Nanobody substitutions against the Amycolatopsis antibiotic biosynthesis monooxygenase

A leucine in a loop at the edge of the site is its most distinctive feature: in the starting model, five separate residues of the binder gather on it. The target is an antibiotic biosynthesis monooxygenase from Amycolatopsis, and the binder is a nanobody (VHH) of 116 residues. Every structure and every binding effect described here is inferred by computation; none has been observed in an experiment. Residues are numbered sequentially along each chain as shown, not by an antibody scheme.

Target sequence: MTALVMCFELKRPVDESLRIALERWLEVARTVPGFVRFSFDASDTEAIATLVVDDPAVVDAINVAVGTTTWVDDNVGPYLARLPHVVQGEPIVESAAIG
Starting design: QVQLVESGGGLVQPGGRLRLSCAASGFTGLPFFMQWYRQSPGTERELVAAISIRRDLIDYGDSVKGRFTISRDNAKTTVYLEMNSLKPEDTATYYCSAIQNLRQYWGRGTQVTVSS

That leucine is the target's Leu83. In the starting model the binder's Phe33 (CDR1), Gln35 (CDR1), Leu47 (framework) and Ala50 (CDR2) all rest against it, and Phe33 also reaches Pro84. Beside it lies a helix end carrying two acidic residues, Asp73 and Asp74, which the binder's Arg54 (CDR2) engages through salt bridges. On the other side is a greasy patch of Leu4, Met6 and Leu51, covered by Leu102 (CDR3). Each mutant below is compared with the running best, which at first is the starting design.

1. The first mutant carries L30R, in CDR1. Leu30 has no lasting contact with the target. The modelled interface stays about as good as before, so the running best is kept. Arg30 finds no lasting partner either, and the binder's Asn101 loses its contact with the target's Val59. With nothing held at position 30 before or after, a neutral result is probably to be expected.

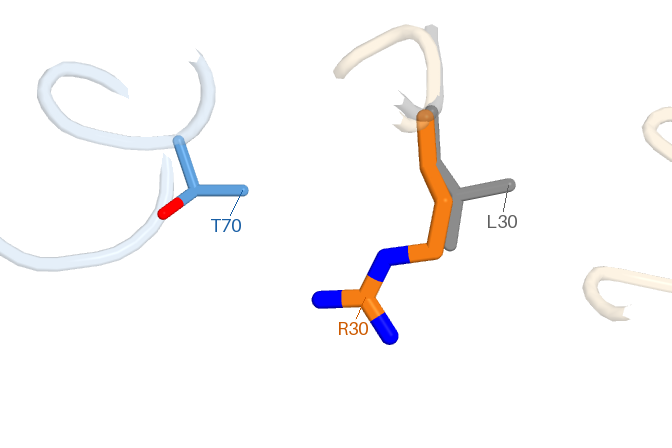
L30R in CDR1, with the old side chain in gray, the new one in orange and the target's Thr70 in blue. Dashes in these pictures mark polar contacts in a single prediction; the text goes by what most predictions agree on, which may be fewer bonds.

2. Next comes R54Y, in CDR2. Arg54 forms salt bridges with the target's Asp73 and Asp74. The modelled interface deteriorates badly, and the substitution is not carried forward. Tyr54 touches Thr70 and Asp73 but carries no charge, the whole pose shifts, and Gln35, Leu47 and Ala50 all come away from Leu83. The likely reason is the loss of a positive charge facing two negative ones.

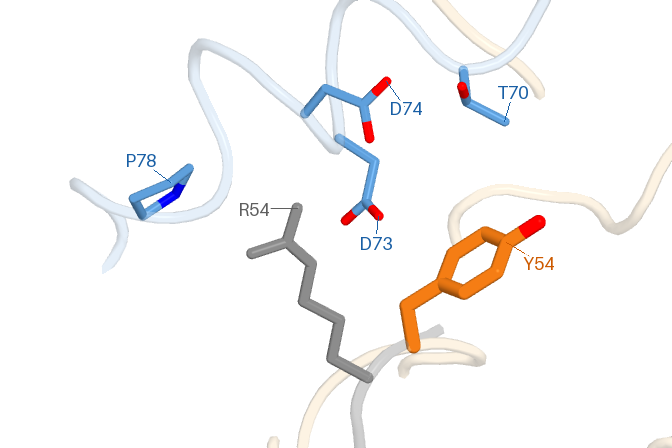
R54Y in CDR2, with the target's Thr70, Asp73, Asp74 and Pro78.

3. T28V swaps a small polar residue of CDR1 for a greasy one of similar size. Thr28 only grazes the target's Thr69. The mutant comes out level with the running best, which stays in place. Val28 makes equally faint contact with Asn63 and Thr69. So marginal a contact probably leaves little to gain or lose.

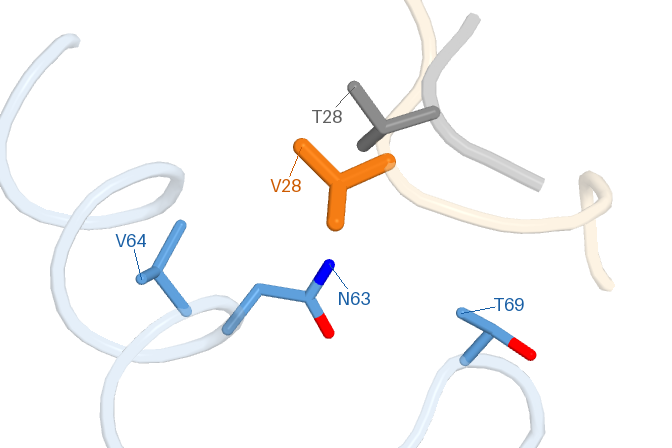
T28V in CDR1, with the target's Asn63, Val64 and Thr69.

4. I53S, in CDR2, replaces a side chain that lies against the target's Asp73. No real change is predicted in the interface, and the running best remains the starting design. Ser53 now forms a hydrogen bond with Asp73. One plausible reading is that the polar contact gained roughly pays for the greasy contact given up.

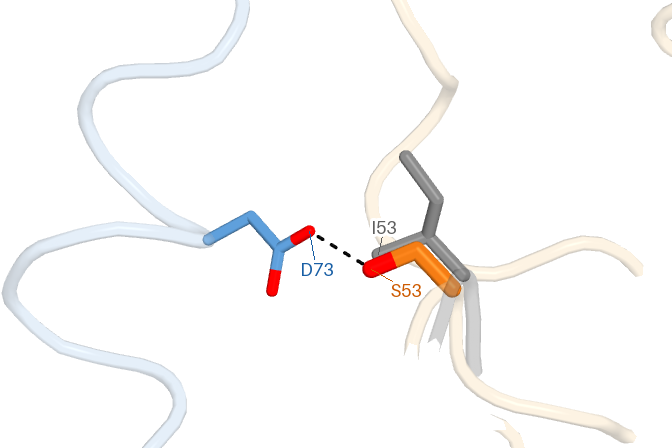
I53S in CDR2, with the target's Asp73.

5. N101D puts a negative charge in CDR3 in place of a neutral amide. Asn101 touches the target's Val59 and hydrogen-bonds to Asn63. Here the modelled interface improves, and the mutant becomes the running best. Yet Asp101 shows the same two contacts, with Val59 and Asn63, so the contacts do not explain the gain.

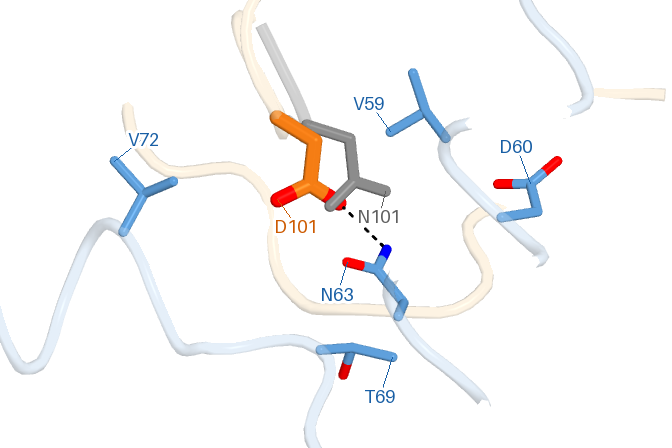
N101D in CDR3, with the target's Val59, Asp60, Asn63, Thr69 and Val72.

6. L30R returns, now on the running best with Asp101. Leu30 still has no lasting contact with the target. Predicted affinity is essentially unchanged, and the running best stands. Arg30 again settles on nothing, while the binder's Leu57 loses its contact with the target's Arg82. As before, the side chain probably lies too loosely to matter much.

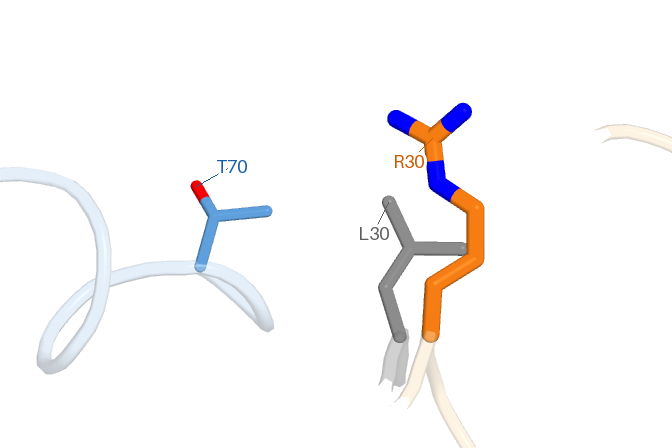
L30R in CDR1 on the design carrying Asp101, with the target's Thr70.

7. T28P changes the CDR1 residue whose backbone, in the running best, hydrogen-bonds to the target's Thr69. The modelled interface holds level, and the substitution is not kept. Pro28 rests against Thr69 instead, without the hydrogen bond. Proline has no backbone N–H to offer, but the new contact may make up for what is lost.

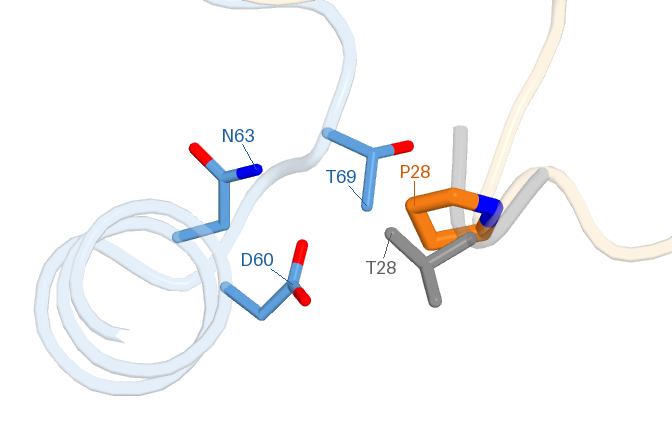
T28P in CDR1, with the target's Asp60, Asn63 and Thr69.

8. This mutant combines F32L, F33Y and R55M. Phe32 covers the target's Val72, Asp73, Gly77 and Leu80; Phe33 covers Leu83 and Pro84; Arg55, in CDR2, has no lasting contact. The combination is expected to reduce affinity sharply, and the running best is unchanged. The model cannot place any of the three new side chains reliably, so their contacts are unknown. Trimming Phe32 to a smaller, non-aromatic residue may contribute, but the three effects cannot be separated.

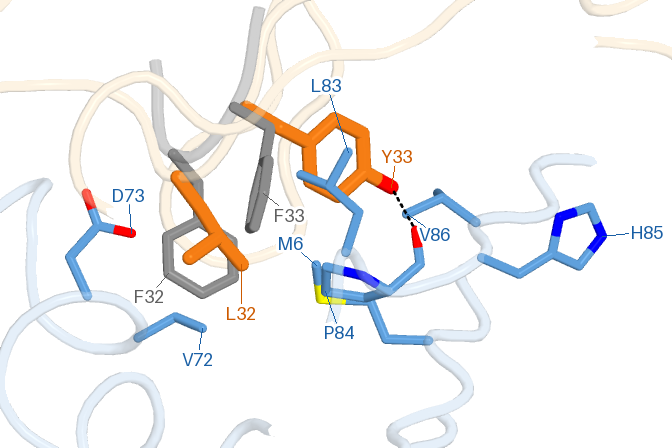
F32L and F33Y in CDR1, with the target's Met6, Val72, Asp73, Leu83, Pro84, His85 and Val86.

9. Three substitutions come together again: F32K, Q35W and L102I. Phe32 has the contacts just described, Gln35 touches the target's Leu83, and Leu102 covers Leu4, Met6 and Leu51. The modelled interface deteriorates severely, and none of the three is carried forward. Once more the new side chains have no reliable placement. Exchanging an aromatic ring for a charged lysine at position 32 is a plausible cost, though no single substitution can be blamed.

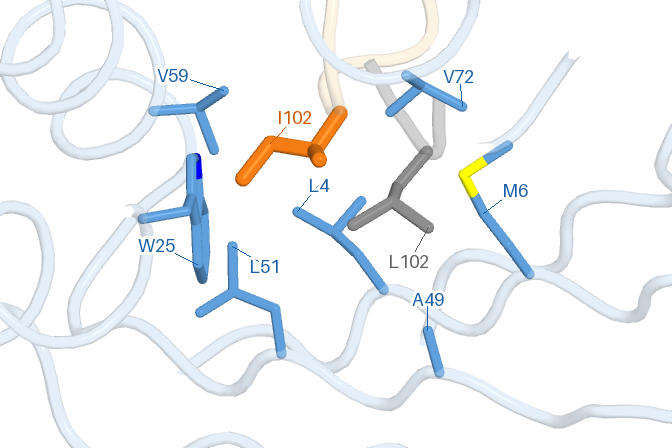
L102I in CDR3, with the target's Leu4, Met6, Trp25, Ala49, Leu51, Val59 and Val72.

10. L30V shortens the same CDR1 side chain, which still has no lasting contact with the target. The mutant ranks level with the running best and does not replace it. Val30 touches nothing steadily. Elsewhere Arg103 loses its hydrogen bond to the backbone of Pro56, its contact with Val59 and its salt bridge with Asp60. Such losses might be expected to cost something, and the contacts do not explain why the prediction holds steady.

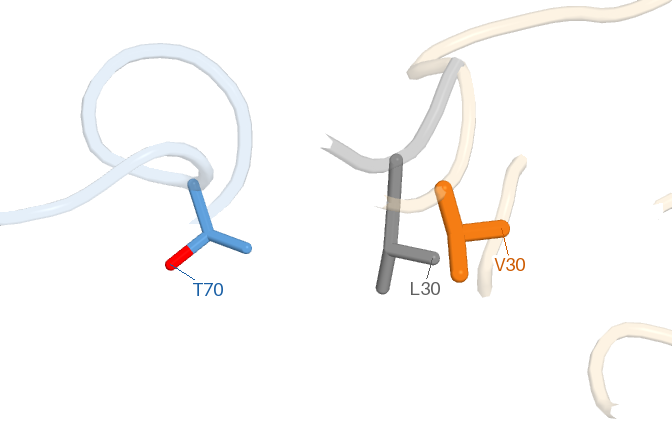
L30V in CDR1, with the target's Thr70.

11. T28P, P31I and L102F are made together. Thr28 hydrogen-bonds through its backbone to the target's Thr69, Pro31 has no lasting contact, and Leu102 covers Leu4, Met6 and Leu51. The modelled interface improves, and all three substitutions enter the running best. Phe102 now reaches Trp25, Phe38 and Val72 as well as the original three residues, and Arg55 gains a salt bridge with Asp73 and a hydrogen bond to its backbone. Pro28 and Ile31 make only faint contacts, with Thr69 and Asp73. The larger aromatic side chain probably fills the greasy patch better, but P31I is never tested alone, so the credit stays shared.

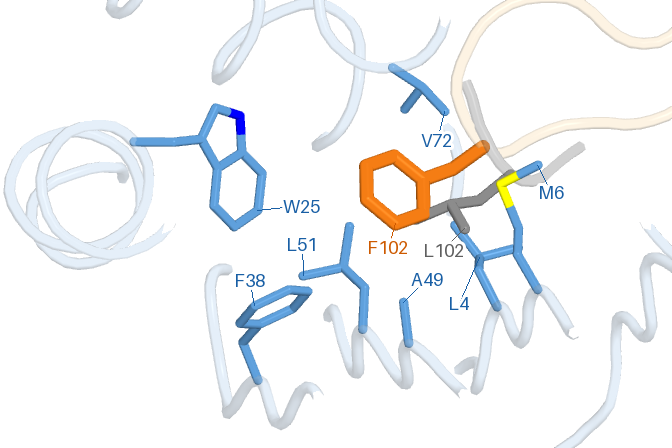
L102F in CDR3, with the target's Leu4, Met6, Trp25, Phe38, Ala49, Leu51 and Val72.

12. L30R is tried on this new running best, where Leu30 grazes the target's Thr70. This time the mutant is expected to reduce affinity, and it is set aside. Arg30 does find partners: it touches Thr70 and forms salt bridges with Asp73 and Asp74. Arg55, however, loses both its salt bridge with Asp73 and its hydrogen bond to that residue's backbone. The new arginine probably competes for acids that are already in use.

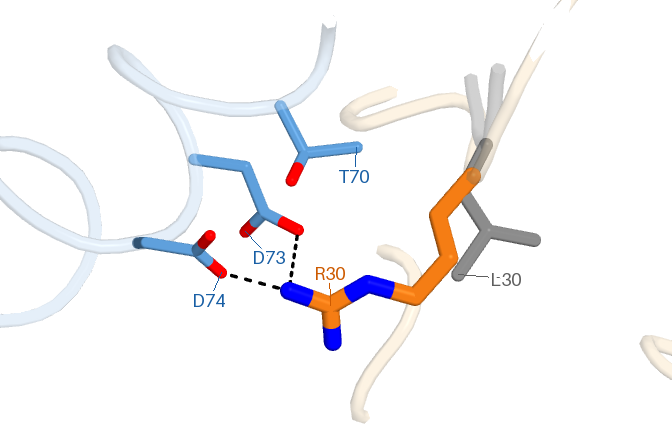
L30R in CDR1 on the design carrying Phe102, with the target's Thr70, Asp73 and Asp74.

13. R55Y alters the CDR2 residue that, in the running best, pairs with the target's Asp73 by salt bridge, hydrogen-bonds to its backbone, and touches Gly77 and Pro78. The modelled interface deteriorates greatly; Arg55 stays. Tyr55 keeps the hydrogen bond and the contact with Gly77 but loses the salt bridge, and Gln35 and Leu47 leave Leu83. Loss of the positive charge beside Asp73 is the likeliest cause.

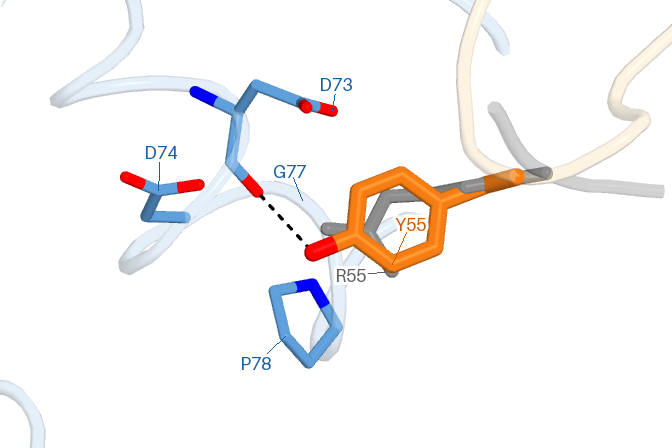
R55Y in CDR2, with the target's Asp73, Asp74, Gly77 and Pro78.

14. I58T, also in CDR2, replaces a greasy side chain that has no lasting contact with the target. The mutant is predicted to bind better and becomes the running best. Thr58 itself only grazes Leu83. Around it, Leu57 gains Leu83, while Pro28 and Gln100 gain Thr69; against that, Phe32 loses Gly77 and Leu80, and Gln35 loses Leu83. With gains and losses so mixed, the contacts give no clear reason.

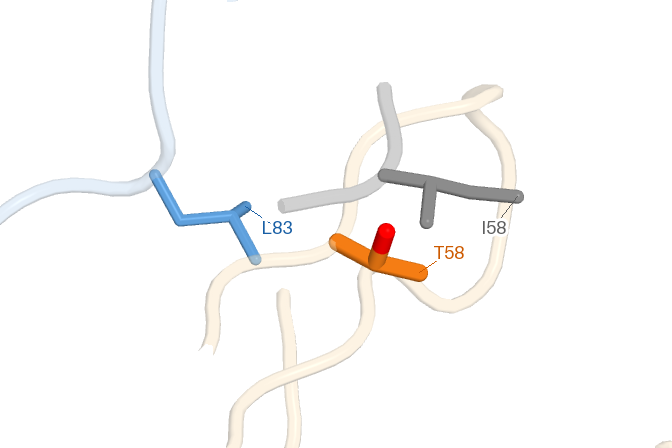
I58T in CDR2, with the target's Leu83.

15. A50M, R54L and I99V are combined. Ala50 grazes the target's Leu83, Arg54 forms salt bridges with Asp73 and Asp74, and Ile99 rests on Val86. The modelled interface deteriorates, and the running best is kept. Met50 makes firmer contact with Leu83, and Val99 still reaches Val86, but Leu54 merely grazes Thr70 and Asp73. The lost charge at position 54 is a likely contributor, though the three substitutions are not separated.

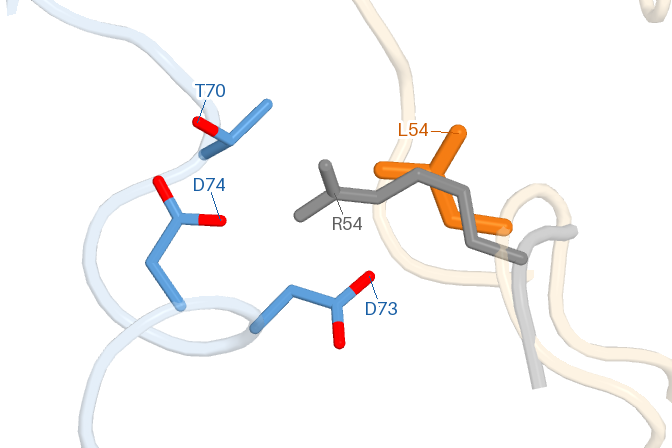
R54L in CDR2, with the target's Thr70, Asp73 and Asp74.

16. D101K reverses the charge in CDR3. In the running best, Asp101 touches the target's Thr69, Thr70, Trp71 and Val72, and its side chain hydrogen-bonds to the backbone of Trp71 and Val72. The mutant is expected to reduce affinity drastically and is not kept. Lys101 forms a salt bridge with Asp60 and touches Asn63 and Thr69, while Phe102 loses Trp25 and Phe38. The longer, oppositely charged side chain probably cannot replace the hydrogen bonds that Asp101 makes.

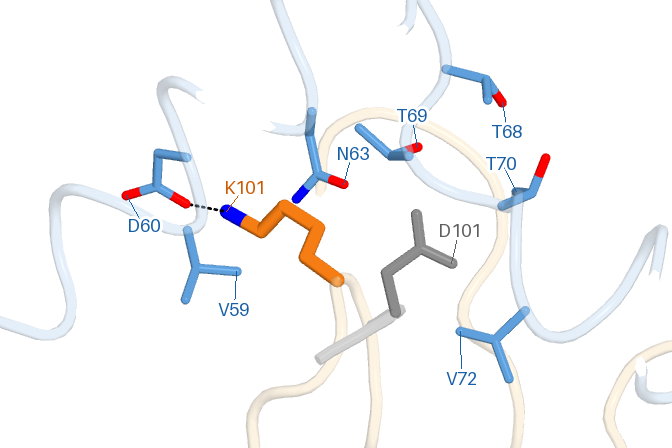
D101K in CDR3, with the target's Val59, Asp60, Asn63, Thr68, Thr69, Thr70 and Val72.

17. Q100Y enlarges a CDR3 side chain that rests against the target's Thr69. The modelled interface deteriorates, and Gln100 is retained. Tyr100 still touches Thr69, but Pro28 loses that same threonine, and Asp101 loses Thr70 and its hydrogen bond to the backbone of Trp71. The bulkier ring may crowd its neighbours.

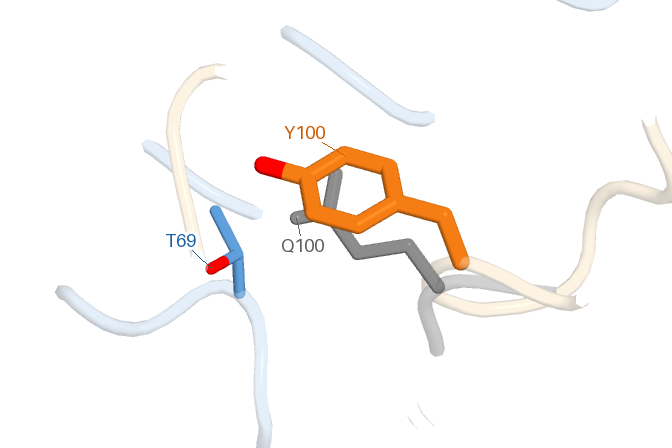
Q100Y in CDR3, with the target's Thr69.

The overall best is therefore the mutant from paragraph 14, which carries T28P, P31I, I58T, N101D and L102F. Its modelled interface is much better than that of the starting design.

Final design: QVQLVESGGGLVQPGGRLRLSCAASGFPGLIFFMQWYRQSPGTERELVAAISIRRDLTDYGDSVKGRFTISRDNAKTTVYLEMNSLKPEDTATYYCSAIQDFRQYWGRGTQVTVSS

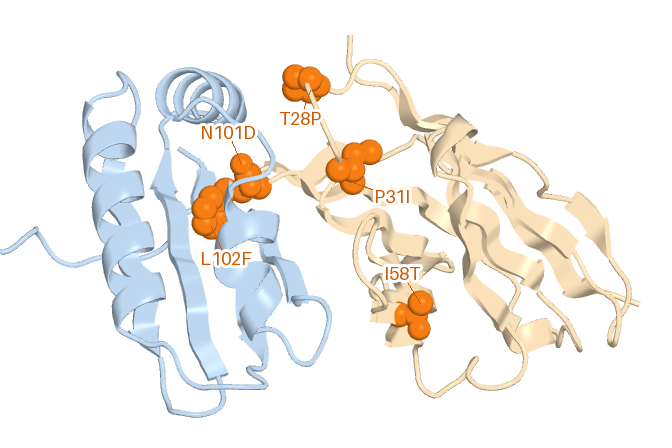
The whole final complex, with the target in pale blue, the binder in pale orange and the side chains that differ from the start as orange spheres.

What this target wants from a binder

The predictions favor positive charge in CDR2, facing the target's Asp73 and Asp74. Arg54 and Arg55 both matter there: tyrosine alone at either position is predicted to be very costly. More arginine is not automatically better, since Arg30 is neutral at first and harmful once Arg55 is engaged.

In CDR3, position 101 favors a short acidic side chain. Aspartate is predicted to beat asparagine, and lysine does far worse. Position 102 wants a large greasy residue against Leu4, Met6, Trp25, Phe38, Ala49, Leu51 and Val72. Phenylalanine looks best, although it arrived with two other substitutions. Gln100 is better left alone than enlarged to tyrosine.

The aromatic residues Phe32 and Phe33 cover the ground from Val72 to Pro84. They are probably worth keeping, but they were changed only in combinations, so their separate worth is unsettled. The same doubt covers Ala50 and Ile99. Threonine is favored over isoleucine at position 58, for reasons the contacts leave open. Positions 28 and 53 tolerate the single changes tried, and so are weak places to look for gains.